# Side-chain replacements in a minibinder against a WD40 domain protein

## The starting interface

The starting design was a 94-residue helical minibinder, modelled against a eukaryotic anaphase-promoting complex subunit 4-like WD40 domain-containing protein.

Starting design: MAELVRKMLAASDYSMKSYFEEAEEAYGGAMADELAAKRRRLRAPRRRLLEAVEEFARFDAAGGGGDPAKQQRLIRKVVRKAREFQREIERVQQ

Target: MMKLWDTETGTCISKFTTGKTPHVIKFNPDPEHANEFLAGMSDKKIVQFDTRTPNELVQEYDHHLAAINTITFVDQNRRFMTTSDDKSLRAWDYNIPVPIKYIAEPDMYPMTNAALHPSGKYVAYQSSDNQILVYGANDKFRQNRKKSYRGHNNAGLSVDLDCSPDGQFVASGDSGGYVCFWDWKTCKMYHKLKAGSQAVTCIKWHPQETSKVVTAGLEGEIRYWD

Modelled complex:
């Protein structure tokens, strides 16, 4: 069950369902499609709804072989990239229910979280094998094999990552309670900070100030870092 | 609906083209026999998709909006054939 809420009144405006559990929900960032969203489902499908017609499924993207982990709009929001527990990455033209790209190498692991680089040219992915990998956000969607960010542990958890607003840094939580920071260009970790004893699963940069980050984890504390 | 059907075929062909271009770039002529066999394996599922697309195109050209049930059935057939073709494209990559 997915719900649209009015934040001023705290009321549920609409409900959306296919009878299955959503894992990820993303509105189309394009102002011309602001009422449209994609949901990645536990039953392997990506579904598209329009909040103006909540009883109608607009489109169904049914090709992954396992639950959907991430959906990321790319290429000026004309396309989107998806990752799944099936250990693959697929790319799609928006509104067209057939993939335009399939990437699954024998050494791939499920990619659980995604961050679009501010340049719009790359998507960084949290891979379940304790590394962050980078894929092109357009054209060929190729892995940038020169970029890999390591030194943290995700221990089978869904651990979030984020890119700094100026595009110079990437950061991730860690299952051991660390917050890790890397230089984007060199892939070198420049800080590994202990936040607590339990996993740090959420991380977000301040949208305008590269010096400011917030984190949260299984301890239940929200931490601010400057 | 004709636009959607045409775009499904284009997306399917893009997916196939993308694989073979990257494979040829990575290996040059070293795997030519294997890639030719993979191209042959994809001919039948692509032909079945084309047949579904052409069936829709004939229906649409004959004023198909007057039979919404048949239109929907033909669209679902194109979706099914496109998915089958995409599955085979994925299988040859493995």

Helix 1 of the binder lay along a hydrophobic stretch of the target, Ile96 to Ile100, and reached a basic patch around target Lys101 and Arg142. Helix 3 met target Asp62, His63, Arg90, Pro99 and Tyr102.

Nothing was measured; all structures and effects on binding were computed. Each round made one replacement in the template, the best design up to that point.

## Along the two contact helices

Round 1 put proline in place of binder Ala82, a helix 3 residue that only grazed target Val98. This shifted predicted binding unfavorably, and the template was kept. The proline also grazed Val98, but binder Arg83 lost its contacts with target Asp62, while others formed elsewhere. Proline lacks a backbone amide hydrogen and probably disturbed the helix.

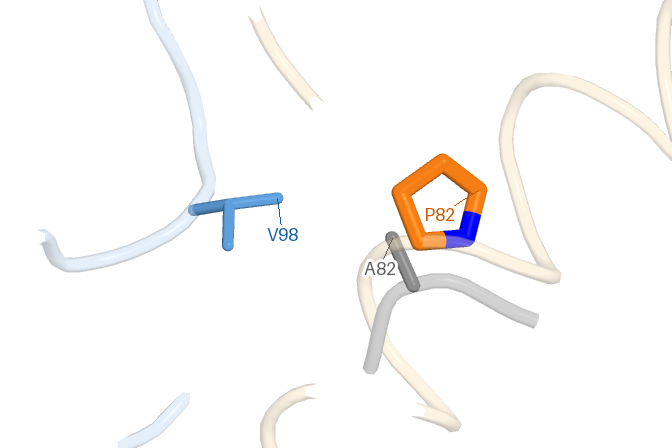
Proline in place of Ala82 near target Val98, with the old side chain gray, the new one orange and target residues blue. The close-ups each come from a single predicted structure, whose polar contacts are dashed; the description keeps to bonds found in a majority of the models.

Round 2 tested tyrosine in place of binder Glu21, on helix 1 and just within reach of target Lys140. The modelled grip loosened greatly, and the replacement was dropped. The ring lay against Lys140, but the binder shifted and its Arg87 lost a hydrogen bond to target His63. A bulky, neutral group may have fitted poorly beside the basic patch.

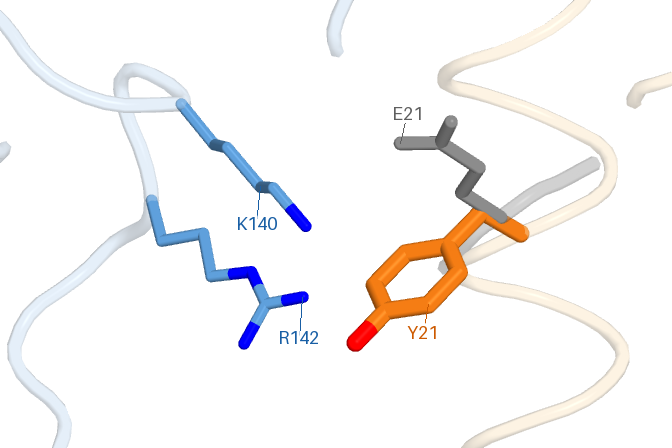
Tyrosine in place of Glu21, with target Lys140 and Arg142.

In round 3, aspartate stood in place of binder Glu22, which formed salt bridges from helix 1 to target Lys101 and Arg142. Predicted affinity rose, and this variant became the template. Both bridges remained, while binder Gln94 lost its hydrogen bond to target Tyr102. The contacts did not explain the gain, although a shorter acid may give up less freedom on pairing.

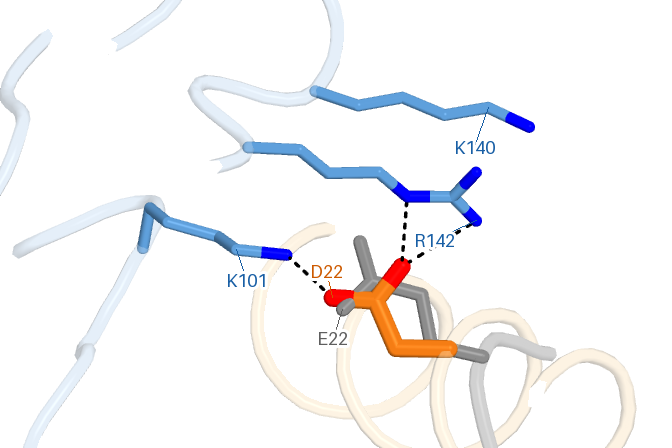
Aspartate in place of Glu22, with target Lys101, Lys140 and Arg142.

Round 4 put alanine in place of binder Ser12, on helix 1 at the fringe of target Val98. Computed affinity seemed intact, and the template stayed. Alanine was equally peripheral, suggesting that the hydroxyl mattered little. Binder Ala11 gained packing with Val98 and binder Glu21 a salt bridge with target Lys140, without evident benefit.

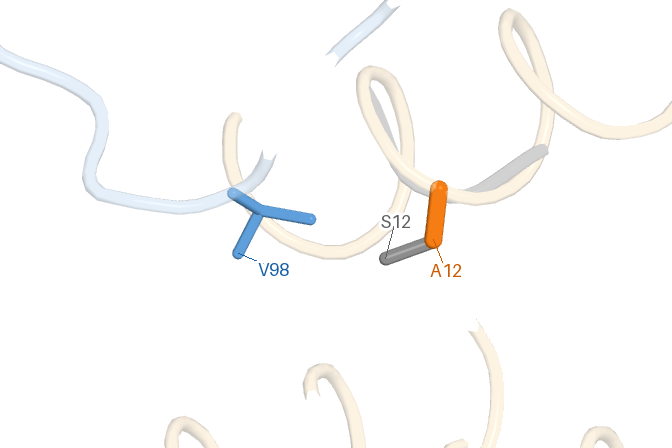
Alanine in place of Ser12, with target Val98.

Round 5 introduced valine in place of binder Lys7, which rested on target Ile96 from early in helix 1. Binding was predicted to weaken sharply, so lysine was retained. Valine still met Ile96, but binder Met8 and Ala82 no longer packed against target Val98. A short, β-branched residue may have suited the helix and its packing less well than lysine's long chain.

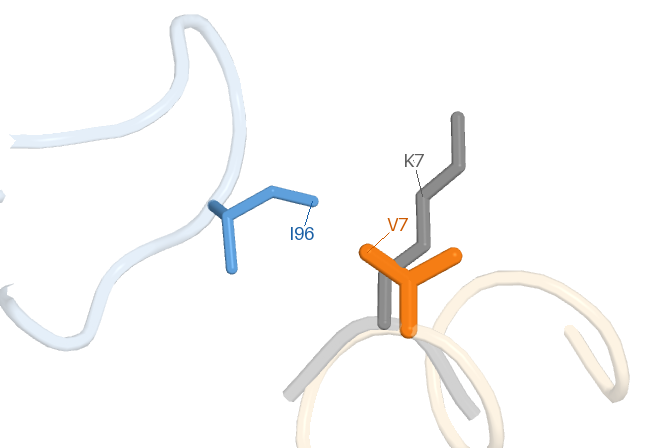
Valine in place of Lys7, with target Ile96.

## The charged contacts

Round 6 tested aspartate in place of binder Glu90, a helix 3 residue that hydrogen-bonded to target His63, paired with target Arg90 and leaned on target Tyr102. Predicted binding stayed where it was, as did the template. Aspartate made the same contacts, so the carboxylate apparently mattered more than its reach.

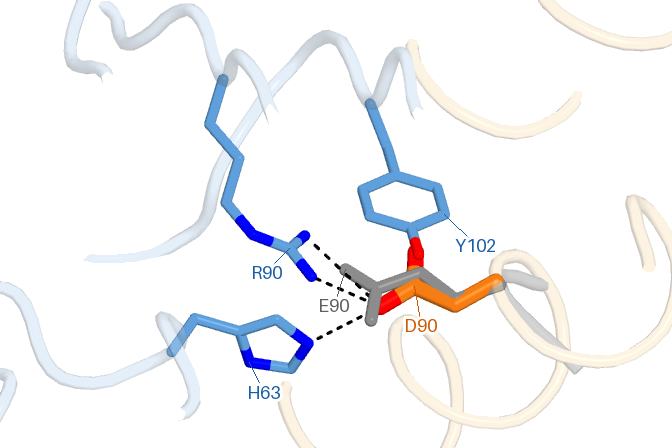
Aspartate in place of binder Glu90, with target His63, Arg90 and Tyr102.

Round 7 put lysine in place of binder Arg83, which held target Asp62 through packing, a salt bridge and a hydrogen bond to its backbone. The modelled grip was essentially unchanged, and arginine stayed. Lysine kept the bridge and touched target His63, which perhaps offset the loss of binder Glu90's hydrogen bond to His63 and of binder Met8 and Ala82 packing against target Val98.

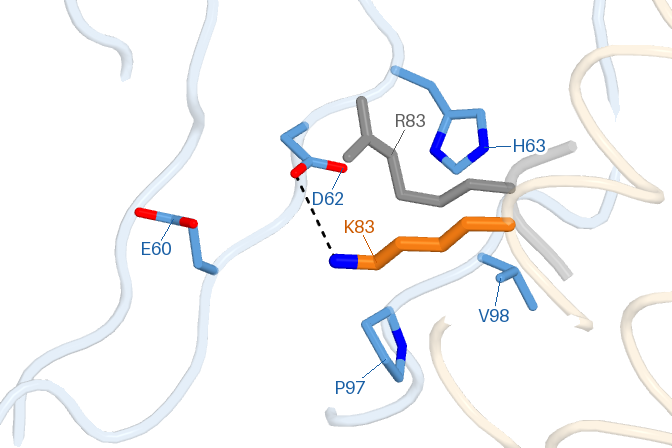
Lysine in place of Arg83, with target Glu60, Asp62, His63, Pro97 and Val98.

In round 8, tryptophan stood in place of binder Glu21, then in glancing contact with target Lys140 and Arg142. Predicted affinity fell steeply, and the variant was discarded. The binder could not be placed reliably, leaving its contacts unknown. Together with the tyrosine result, this suggested that the site tolerated large aromatic rings poorly.

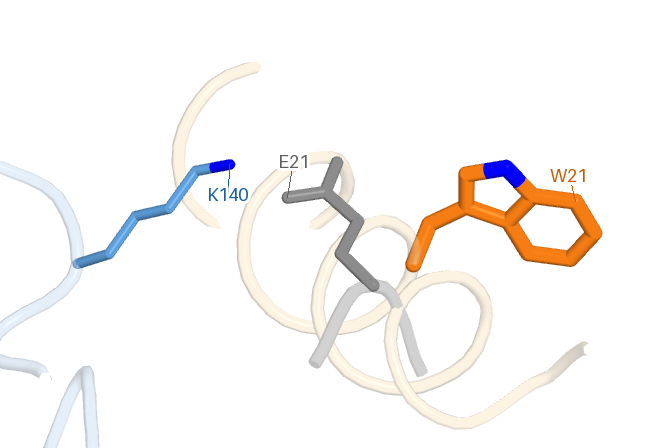
Tryptophan in place of Glu21, overlaid on the template's pose, with target Lys140.

## The hydrophobic stretch and its surroundings

Round 9 introduced tyrosine in place of binder Val79, a helix 3 residue that scarcely reached target Pro97. The replacement seemed to enhance computed affinity and joined Asp22 in the template. Tyrosine packed against target Pro97 and Val98, probably covering nonpolar surface that valine was too short to bury. Binder Glu21 also gained a salt bridge to target Lys140, while binder Arg83 lost its packing with target Asp62.

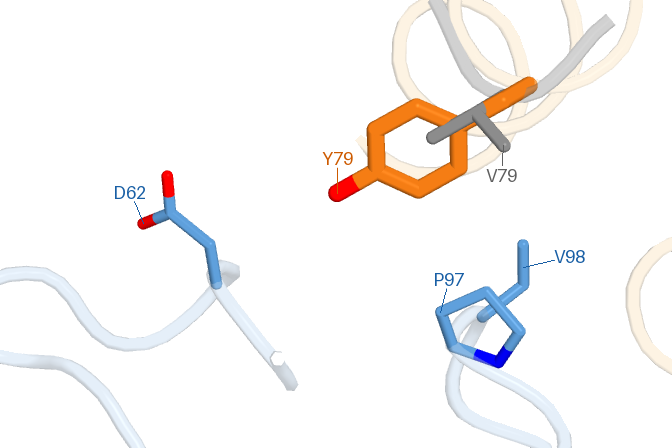
Tyrosine in place of Val79, with target Asp62, Pro97 and Val98.

Round 10 put glutamate in place of binder Gln71, on helix 3 and without lasting contact with the target. Binding was expected to stay about the same, and the template was kept. Glutamate found no partner either, and probably lay too far away to matter. The bridge from binder Glu21 to target Lys140 disappeared at no apparent cost.

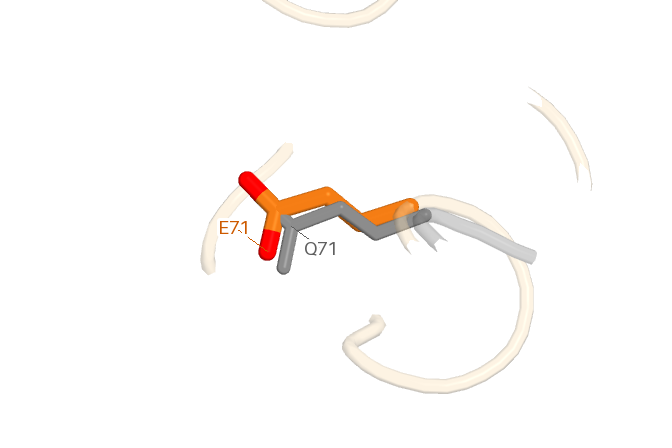
Glutamate in place of Gln71, with no target residue near enough to show.

Round 11 tested tyrosine in place of binder Ala11, which sat on helix 1 in light contact with target Ile96, Val98, Pro99 and Ile100. Predicted binding shifted very unfavorably, and alanine was retained. The ring packed against Val98 and Ile100, but binder Met8 lost its hold on target Pro97 and Val98, as did binder Ser15 on Ile100. Tyrosine probably overfilled a tight space and wedged its neighbors away.

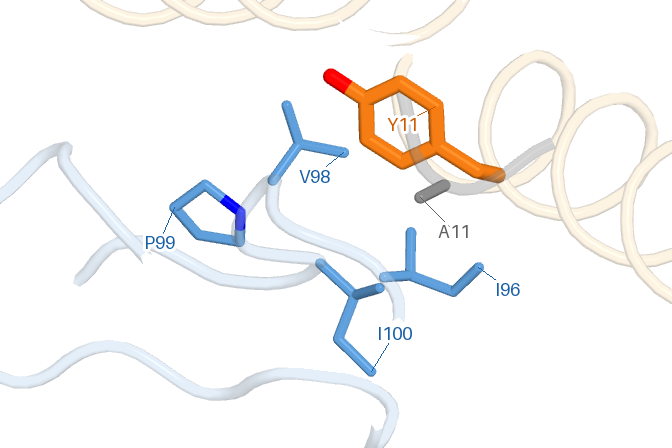
Tyrosine in place of Ala11, with target Ile96, Val98, Pro99 and Ile100.

Round 12 again put lysine in place of binder Arg83, which in this template only hydrogen-bonded to the backbone of target Asp62. The modelled grip was about the same, and arginine stayed. Lysine kept that bond, adding a salt bridge to Asp62 and packing with target His63. Either long, basic residue appeared adequate here.

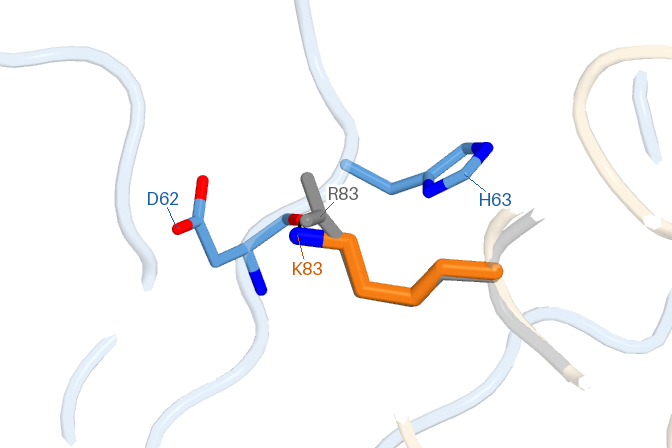
Lysine in place of Arg83, with target Asp62 and His63.

In round 13, leucine stood in place of binder Met8, which covered target Pro97 and Val98 from helix 1. Predicted affinity held, and the template was unchanged. Leucine covered the same pair, although binder Ala82 lost its packing with Val98. A hydrophobic side chain of similar size seemed sufficient.

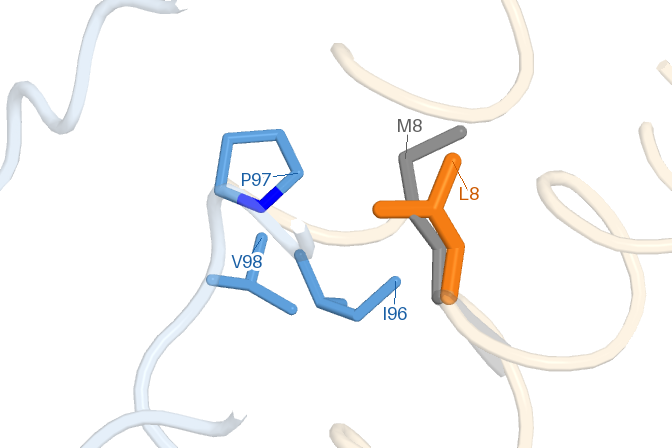
Leucine in place of Met8, with target Ile96, Pro97 and Val98.

## The basic patch around target Arg142

Round 14 introduced leucine in place of binder Glu25, a helix 1 salt-bridge partner of target Arg142. Computed affinity seemed intact, and glutamate stayed. Leucine only brushed Arg142, implying that the bridge contributed little, perhaps because water competed for both charges.

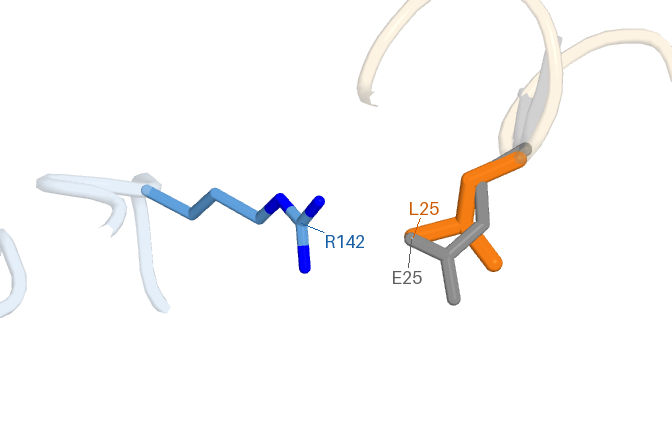
Leucine in place of Glu25, with target Arg142.

Round 15 put tyrosine in place of binder Glu25, still paired with target Arg142. Binding was predicted to remain about level, and the replacement was not adopted. The ring lay against Arg142, as aromatic groups often do with arginine, but this contact apparently offered no advantage.

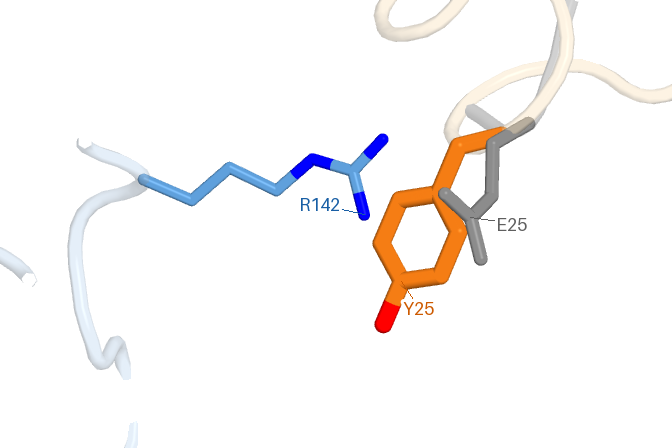
Tyrosine in place of Glu25, with target Arg142.

Round 16 tested histidine in place of binder Asp22, which formed salt bridges with target Lys101 and Arg142 and packed against the latter. Predicted binding shifted unfavorably, and aspartate was retained. Histidine touched and hydrogen-bonded to Arg142, but both bridges vanished, along with that from binder Glu21 to target Lys140. Loss of negative charge between two basic residues was the likely cause.

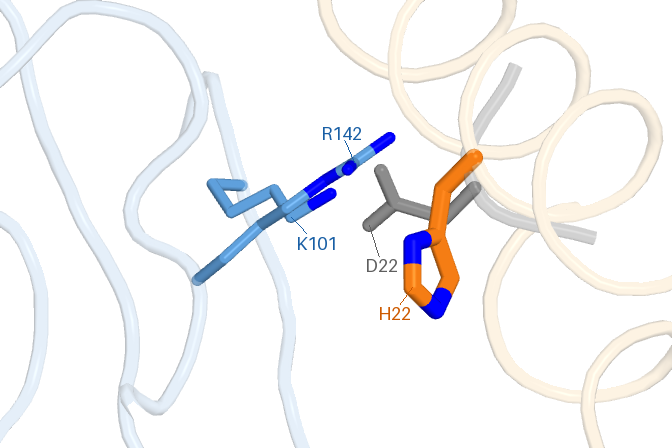
Histidine in place of Asp22, with target Lys101 and Arg142.

## The interface as a whole

The best design carried aspartate in place of Glu22 and tyrosine in place of Val79. It was predicted to bind better than the starting design, and its interface was modelled with confidence.

Final design: MAELVRKMLAASDYSMKSYFEDAEEAYGGAMADELAAKRRRLRAPRRRLLEAVEEFARFDAAGGGGDPAKQQRLIRKVYRKAREFQREIERVQQ

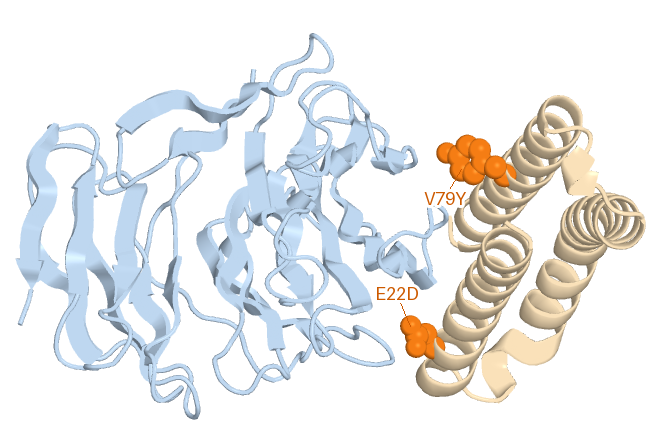
The final complex, with the target pale blue, the binder pale orange, and binder Asp22 and Tyr79 as orange spheres.

The predictions favored a binder that covered the target's Ile96 to Ile100 stretch without crowding it. On the binder, this meant tyrosine at 79, methionine or leucine at 8, a small residue at 11, and lysine over valine at 7. Around that core, they favored an acid at binder position 22, preferably aspartate, facing target Lys101 and Arg142. Either acid served at binder position 90, opposite target His63 and Arg90, and arginine or lysine served at 83, opposite target Asp62. Binder Tyr14, Ser15, Ser18, Gln86, Arg87 and Gln93 also made contacts but were never varied, while positions 12, 25 and 71 tolerated what was tried. The predictions argued against large aromatic rings at binder positions 11 and 21, proline within helix 3, and removal of the charge at 22.